# Fitting a nanobody to an arginine-rich surface

How does a protein grip a surface where long, positively charged arginines lie among acidic and hydrophobic side chains? It has to cover the oily parts without leaving buried charges unpaired. That is the problem a nanobody faces at this site on the single-strand DNA-binding protein from Nocardiopsis.

Target sequence: MHTSTAAAGIAERPGHRNEVVLEGRVTAEPSVRELPSGDRLVTWRVTVARPGGERDAGRQTDSITCVSFRADIQDATRGWRIGDLVHVTGALRRRYRRSRGFAGGVVEVEASAVRVLGGPSGHRPPEPGGEGASPPGRP

Starting nanobody: EVQLQASGGGLVQAGGSLRLSCAASRSLAYYYSFGWYRQAPGKQRELVASIGYSGITKYPDSVKGRFAISRDNAENTVYLQMNSLKPEDTAVYYCNTEDYDDEEFWGQGTQVTVSS

Computed backbone of the complex, before any changes:
Amino acid sequence: MHTSTAAAGIAERPGHRNEVVLEGRVTAEPSVRELPSGDRLVTWRVTVARPGGERDAGRQTDSITCVSFRADIQDATRGWRIGDLVHVTGALRRRYRRSRGFAGGVVEVEASAVRVLGGPSGHRPPEPGGEGASPPGRP
Amino acid sequence: EVQLQASGGGLVQAGGSLRLSCAASRSLAYYYSFGWYRQAPGKQRELVASIGYSGITKYPDSVKGRFAISRDNAENTVYLQMNSLKPEDTAVYYCNTEDYDDEEFWGQGTQVTVSS
């Protein structure tokens, strides 16, 4: 008798979950800073449109700050320009800031993976081929 | 609000060791660097160890080789291992965390006294 998992063999592991996916336009270009610790930090901003378009009552977008301490993310974001369409996967991080009071804070996405989907004109780069998928099983 | 709680101070003989702990109350510490500082009476507060997000450490010459900082991000705790202690290490020791926008949060001090 077999019990293979239907979805790629992923074992269930209980735990906390914090996953964010953003797709939107770059509205602040990646900027790398060297911190007093010696770490390098990249920050950028992605603006995401809300469903339903614009209304008289206010903004129909959300502007999300993204950060990463990882060198591979710093490399991957190099050369991103205002207006690029990008995909960001990461985790939501909240930092307490004294100026925001006891209930306040700054919320950012700590990026774990990024991709450019297209330039400011909306043009999307060709995707790499899909090699690496296993062929169908045995005949 | 980020709260830092330092502990592990006490009286120790010269040549001895102590381990200080600094526990943070919030997960925001994952974005922050941590530092240990000390202040002896009549002196300015001075850095004795710092550790960054990726684990980069820094020490002044006065403690290099004798003190070691480490962090446990899963437990939101930073440690200071102090070896080969000297009477001049006597001070109140403070931990802090600093975010990348230069906002600092400090813990209460813990007294370390090294007798000759």

Nothing here is measured; all structures and outcomes are computed predictions. Numbering runs sequentially along each chain and follows no antibody scheme. Each round changes the parent, meaning the best binder so far.

## CDR2 and the loop facing it

Round 1. Binder Ser54 hydrogen-bonds to target Asp39 through both backbone and side chain. Is the Ser54Thr variant predicted to bind more tightly than the parent?

Prediction: Yes, it binds more tightly, and becomes the parent. Thr54 keeps both bonds and rests against target Asp39 and Phe69, while binder Tyr100 also reaches that phenylalanine. The extra methyl probably adds packing without sacrificing the hydroxyl.

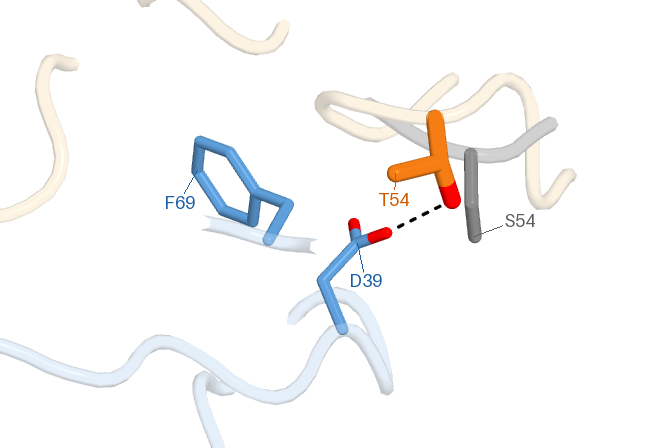
Ser54Thr beside target Asp39 and Phe69, with the old side chain gray, the new one orange and target residues blue. Only one of the repeated predictions is pictured each time, with dashes for its possible hydrogen bonds; the text counts only contacts that most of the models share.

Round 2. Binder Gly52 only grazes target Ser37 and Asp39. Is modelled binding worse or better with Gly52Pro?

Prediction: Far worse, so the parent stays. No reliable bound arrangement emerges. Proline may crowd this spot or forbid a backbone shape that glycine allows.

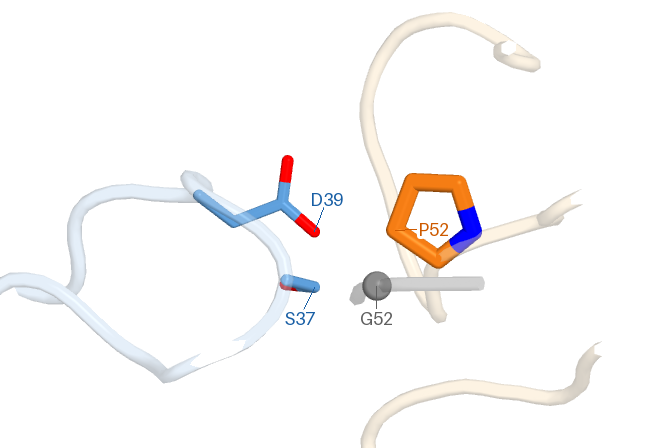
Gly52Pro near target Ser37 and Asp39.

## CDR1, CDR3 and the arginine stretch

Round 3. Binder Tyr31 lies against target Val67, Arg93 and Arg95. Would ordering Tyr31Glu be expected to give me a better binder?

Prediction: No, a roughly equivalent one, and the change is dropped. Of those partners Glu31 retains only Arg95, while binder Tyr100 gains packing with target Glu108. A negative charge near arginines may offset the missing ring.

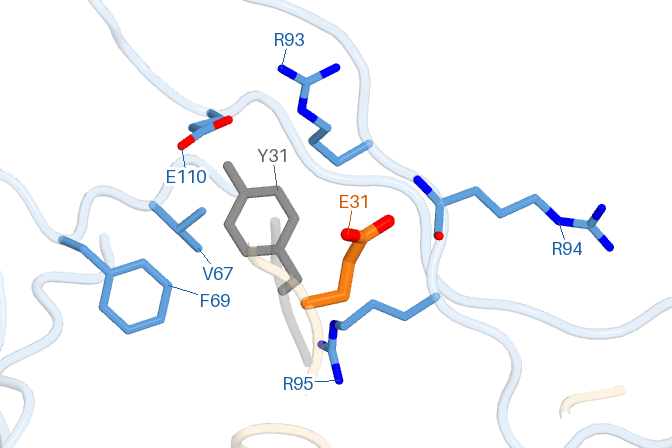
Tyr31Glu among target Val67, Arg93 and Arg95.

Round 4. Binder Tyr32 touches target Arg95 and hydrogen-bonds to the backbone of target Tyr96; binder Glu104 bonds through its own backbone to target Arg98. Is Tyr32Phe + Glu104Tyr positive, negative or null for predicted affinity?

Prediction: Strongly negative, most likely. Tyr104 keeps the backbone bond, but the binder shifts, and Phe32 meets target Leu35, Leu41 and Phe69 as well as Arg95. Losing the Tyr32 hydroxyl may release an anchor, though neither change is tested alone.

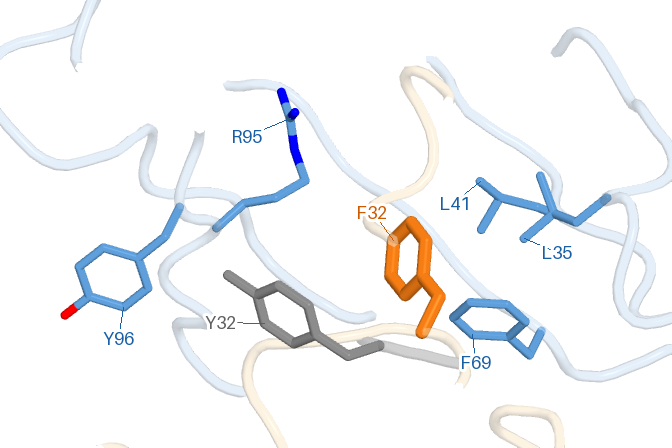
Tyr32Phe with target Leu35, Leu41, Phe69, Arg95 and Tyr96.

Round 5. Binder Glu103 lies along target Arg97 and Arg98, salt-bridging the first and hydrogen-bonding to the backbone of the second. Binder Gly52 skims target Ser37 and Asp39. Is Gly52Lys + Glu103Asn predicted to tighten binding?

Prediction: No; binding is much weaker. The complex is too uncertain to read contacts from. Lysine's bulk and the lost negative charge could each contribute.

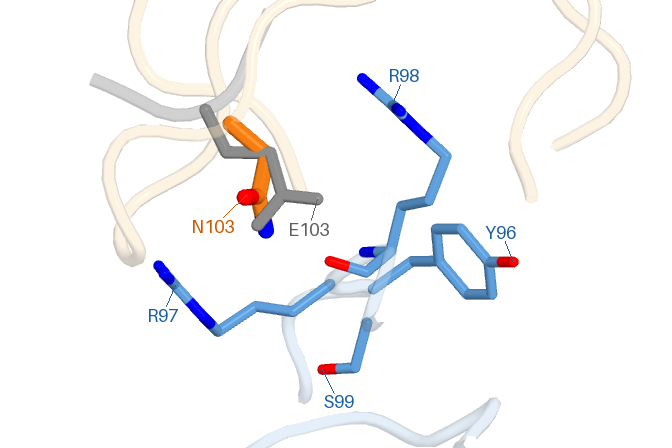
Glu103Asn, laid onto the parent's pose, near target Arg97 and Arg98.

Round 6. Binder Lys58 hydrogen-bonds to the backbone of target Pro36, and binder Glu103 still pairs with target Arg97. Is computed binding worse or better with Lys58His + Glu103Gln?

Prediction: Far worse. Again the binder cannot be placed with confidence. Glutamine cannot form a salt bridge and histidine has less reach than lysine, so either may be responsible.

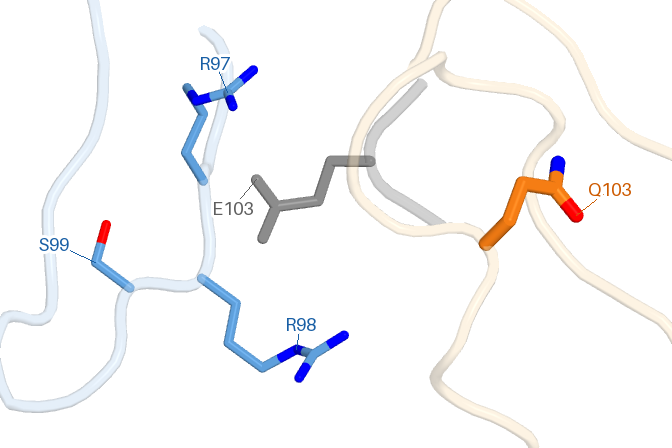
Glu103Gln, laid onto the parent's pose, beside target Arg97, Arg98 and Ser99.

Round 7. Binder Tyr31 contacts target Val67, Arg93 and Arg95, while binder Asp101 salt-bridges target Arg33, Arg95 and Arg97. Should I expect a better binder from ordering Tyr31Leu + Asp101Glu?

Prediction: Yes, a better binder, and both changes carry forward. Leu31 touches target Arg93 and Arg95, Glu101 pairs only with target Arg33, and binder Arg26 and Leu28 now reach target Tyr96. Binder Tyr100 leaves target Phe69, and binder Glu104 loses its backbone bond. Better seating of CDR1 may outweigh the losses, but the credit cannot be divided.

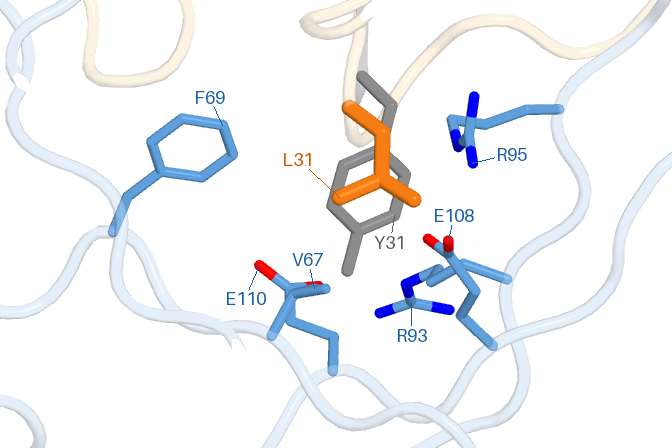
Tyr31Leu among target Val67, Phe69, Arg93 and Arg95.

Round 8. Binder Leu28 leans on target Tyr96; binder Ala29 and Asp102 make no lasting contact. Does Leu28Ile + Ala29Phe + Asp102Gly rate as positive, negative or null for modelled affinity?

Prediction: Positive, most likely, and this becomes the parent. Ile28 stays on target Tyr96, Phe29 and Gly102 find no steady partner, and binder Tyr100 gains packing with target Glu108. These small differences do not clearly explain the gain.

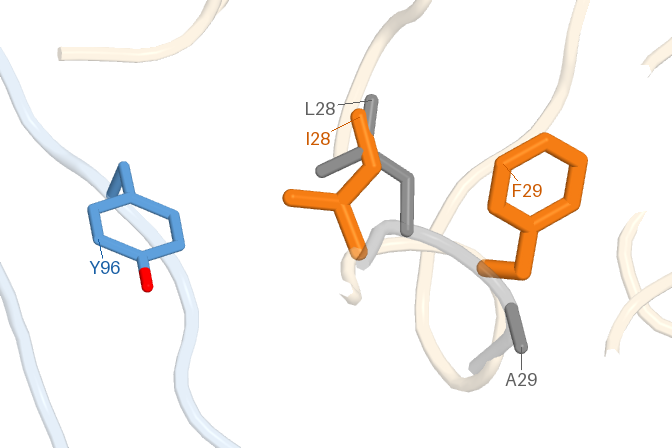
Leu28Ile + Ala29Phe with target Tyr96.

## The central strands and the CDR2 edge

Round 9. Binder Thr54 bonds to target Asp39 and touches target Phe69; binder Asp99 salt-bridges target Arg95 and Arg97. Is the Thr54Met + Asp99Gln variant computed to bind more tightly than the parent?

Prediction: No; binding is much weaker. Met54 lacks threonine's side-chain hydrogen bond, and Gln99 trades the salt bridges for bonds to the backbone of target Arg94 and Tyr96. The binder moves, and its Ile28 and Leu31 lose contacts. The missing hydroxyl, the missing charge or both probably matter.

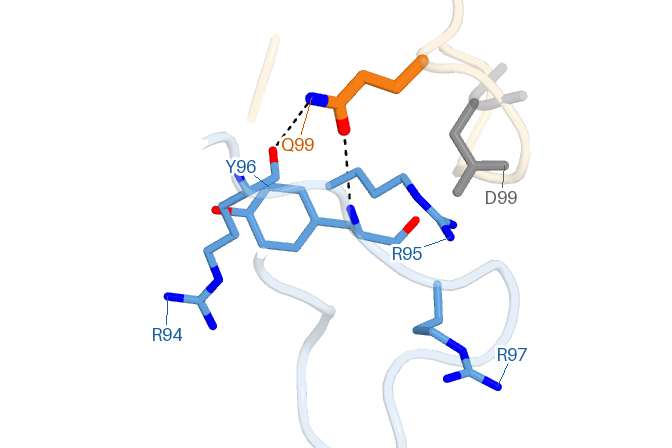
Asp99Gln beside target Arg94, Arg95, Tyr96 and Arg97.

Round 10. Binder Tyr100 nestles among target Leu41, Val67, Arg95 and Glu108, hydrogen-bonding to the latter two. Binder Phe105 covers target Tyr96 and Arg98. Is predicted binding worse or better with Tyr100Arg + Phe105His?

Prediction: Far worse. Arg100 gains a salt bridge to target Glu108 but sits close to target Arg33 and Arg95. His105 bonds to target Arg98 and leaves target Tyr96. Repulsion between like charges and reduced aromatic packing plausibly outweigh the new bonds.

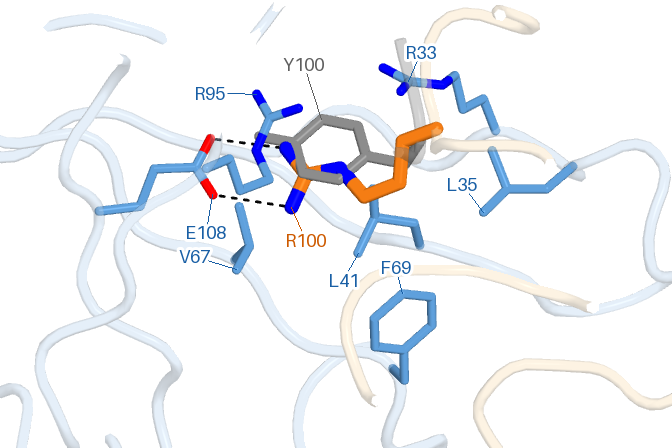
Tyr100Arg among target Arg33, Leu41, Arg95 and Glu108.

Round 11. Binder Ile28 touches target Tyr96, and binder Gly52 brushes target Ser37 and Asp39. Would an order for Ile28Tyr + Gly52Leu be expected to improve on the parent?

Prediction: No, it gives a much worse binder. There is no trustworthy model of the complex. A side chain at binder position 52 is again a suspect, although the tyrosine may contribute.

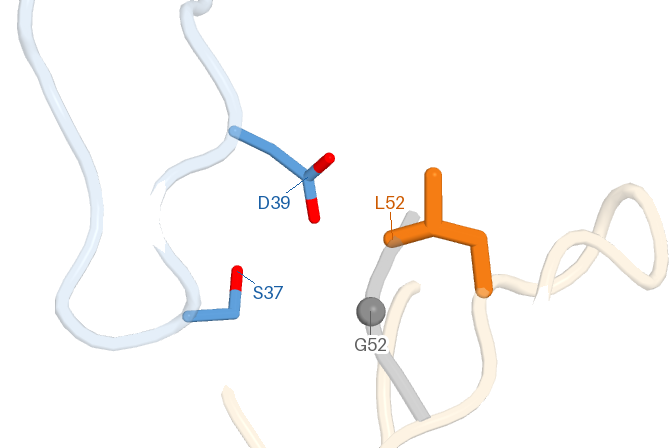
Gly52Leu near target Ser37 and Asp39.

Round 12. With binder Gly52 still just within reach of target Ser37 and Asp39, is Gly52Ala alone positive, negative or null for computed affinity?

Prediction: Strongly negative, most likely. Ala52 makes the same faint contacts, binder Ile56 loses target Asp39, and binder Tyr100 gains target Thr43. That hardly explains so large a drop. Since every replacement tried here fares badly, the loop may depend on glycine's small size or backbone freedom.

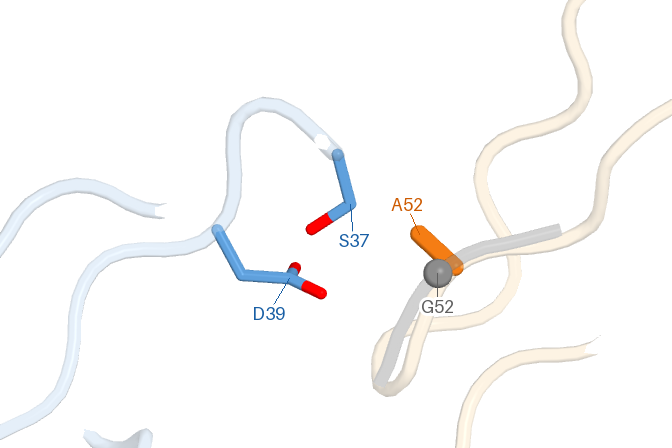
Gly52Ala near target Ser37 and Asp39.

## Aromatic side chains across the loops

Round 13. Binder Arg26 and Phe105 both touch target Tyr96, with Phe105 also on target Arg98. Binder Tyr53 spreads over target Leu35, Ser37, Asp39 and Phe69. Is Arg26Ser + Tyr53Asn + Phe105Gln predicted to bind more tightly?

Prediction: No; binding is weaker. Ser26 has no stable partner, Asn53 keeps only its backbone bond to target Asp39 and contact with target Phe69, and Gln105 retains only target Tyr96. The smaller polar side chains probably cover too little surface, though their separate effects are unknown.

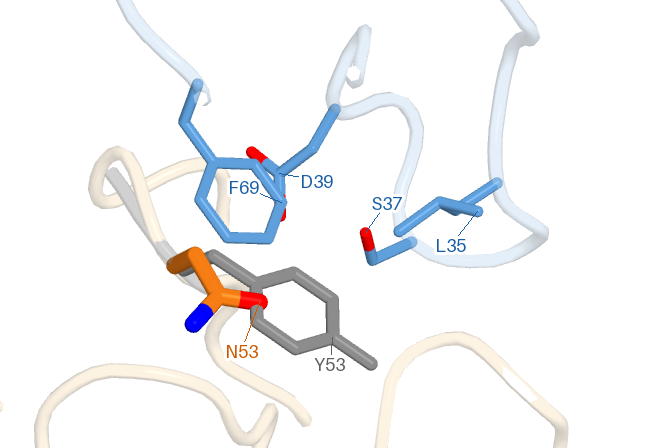
Tyr53Asn with target Leu35, Ser37, Asp39 and Phe69.

Round 14. Binder Arg26 meets target Tyr96, binder Leu31 now touches target Val67, Phe69, Arg93 and Arg95, and binder Tyr100 bonds to target Arg95 and Glu108. Is modelled binding worse or better with Arg26Lys + Leu31Ile + Tyr100Trp?

Prediction: Worse. Trp100 packs broadly but lacks those hydrogen bonds. Lys26 and Ile31 disengage, binder Tyr32 loses its bond to target Tyr96, and binder Phe29 moves onto target Arg94, Arg95 and Tyr96. The cost may lie in the lost bonds, the rearranged CDR1 or both.

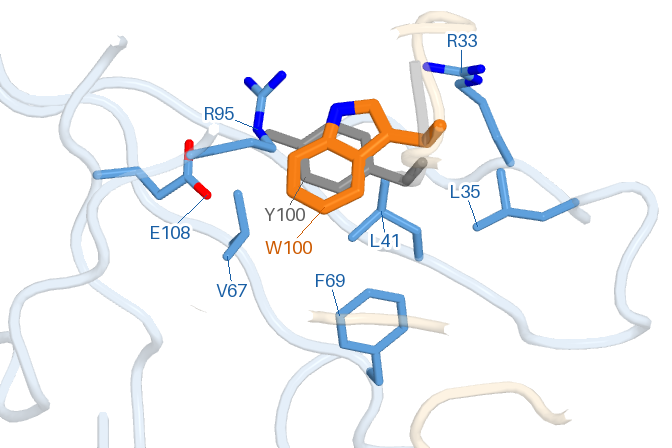
Tyr100Trp among target Arg33, Leu41, Val67, Arg95 and Glu108.

Round 15. Binder Tyr30 rests on target Arg93, binder Ile56 lies over target Gly38 and Asp39, and binder Asp99 pairs with target Arg95 and Arg97. Is Tyr30Phe + Ile56Val + Asp99Glu positive, negative or null for predicted affinity?

Prediction: Strongly negative, most likely. Phe30 keeps its contact, but Val56 only skims the target, and Glu99 touches target Arg95 without forming either salt bridge. The longer acid may misplace its charge, and the shorter valine may add to the loss.

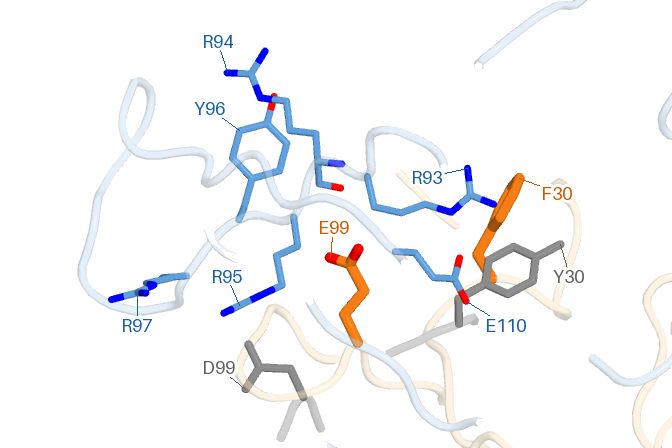
Tyr30Phe + Asp99Glu with target Arg93, Arg95 and Arg97.

## The whole interface

The best design comes from round 8 and carries Leu28Ile + Ala29Phe + Tyr31Leu + Ser54Thr + Asp101Glu + Asp102Gly. It is predicted to bind far better than the starting nanobody, and its interface is modelled with confidence.

Final sequence: EVQLQASGGGLVQAGGSLRLSCAASRSIFYLYSFGWYRQAPGKQRELVASIGYTGITKYPDSVKGRFAISRDNAENTVYLQMNSLKPEDTAVYYCNTEDYEGEEFWGQGTQVTVSS

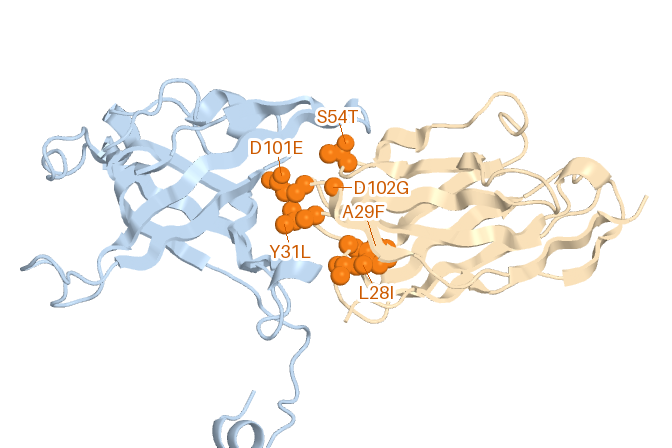
The final complex, with the target pale blue, the binder pale orange and side chains that differ from the start as orange spheres.

What does this target want from a binder?

In CDR3, the predictions favor well-placed acids: binder Asp99 for target Arg95 and Arg97, binder Glu101 for target Arg33, and binder Glu103 for target Arg97. They also favor aromatics, with binder Tyr100 combining packing and hydrogen bonds, and binder Phe105 covering target Tyr96 and Arg98.

In the binder's CDR2, they favor glycine at 52 and threonine at 54, the preferences best supported by single changes, alongside the bulk of Tyr53 and Ile56 and the reach of Lys58. In its CDR1, they favor hydrophobic Ile28 and Leu31 and the hydroxyl of Tyr32, although position 31 tolerates some variety.

They argue against replacing binder Gly52 and, less certainly because these changes come in combinations, against a positive charge at binder position 100, neutral residues at 99 or 103, or a longer acid at 99.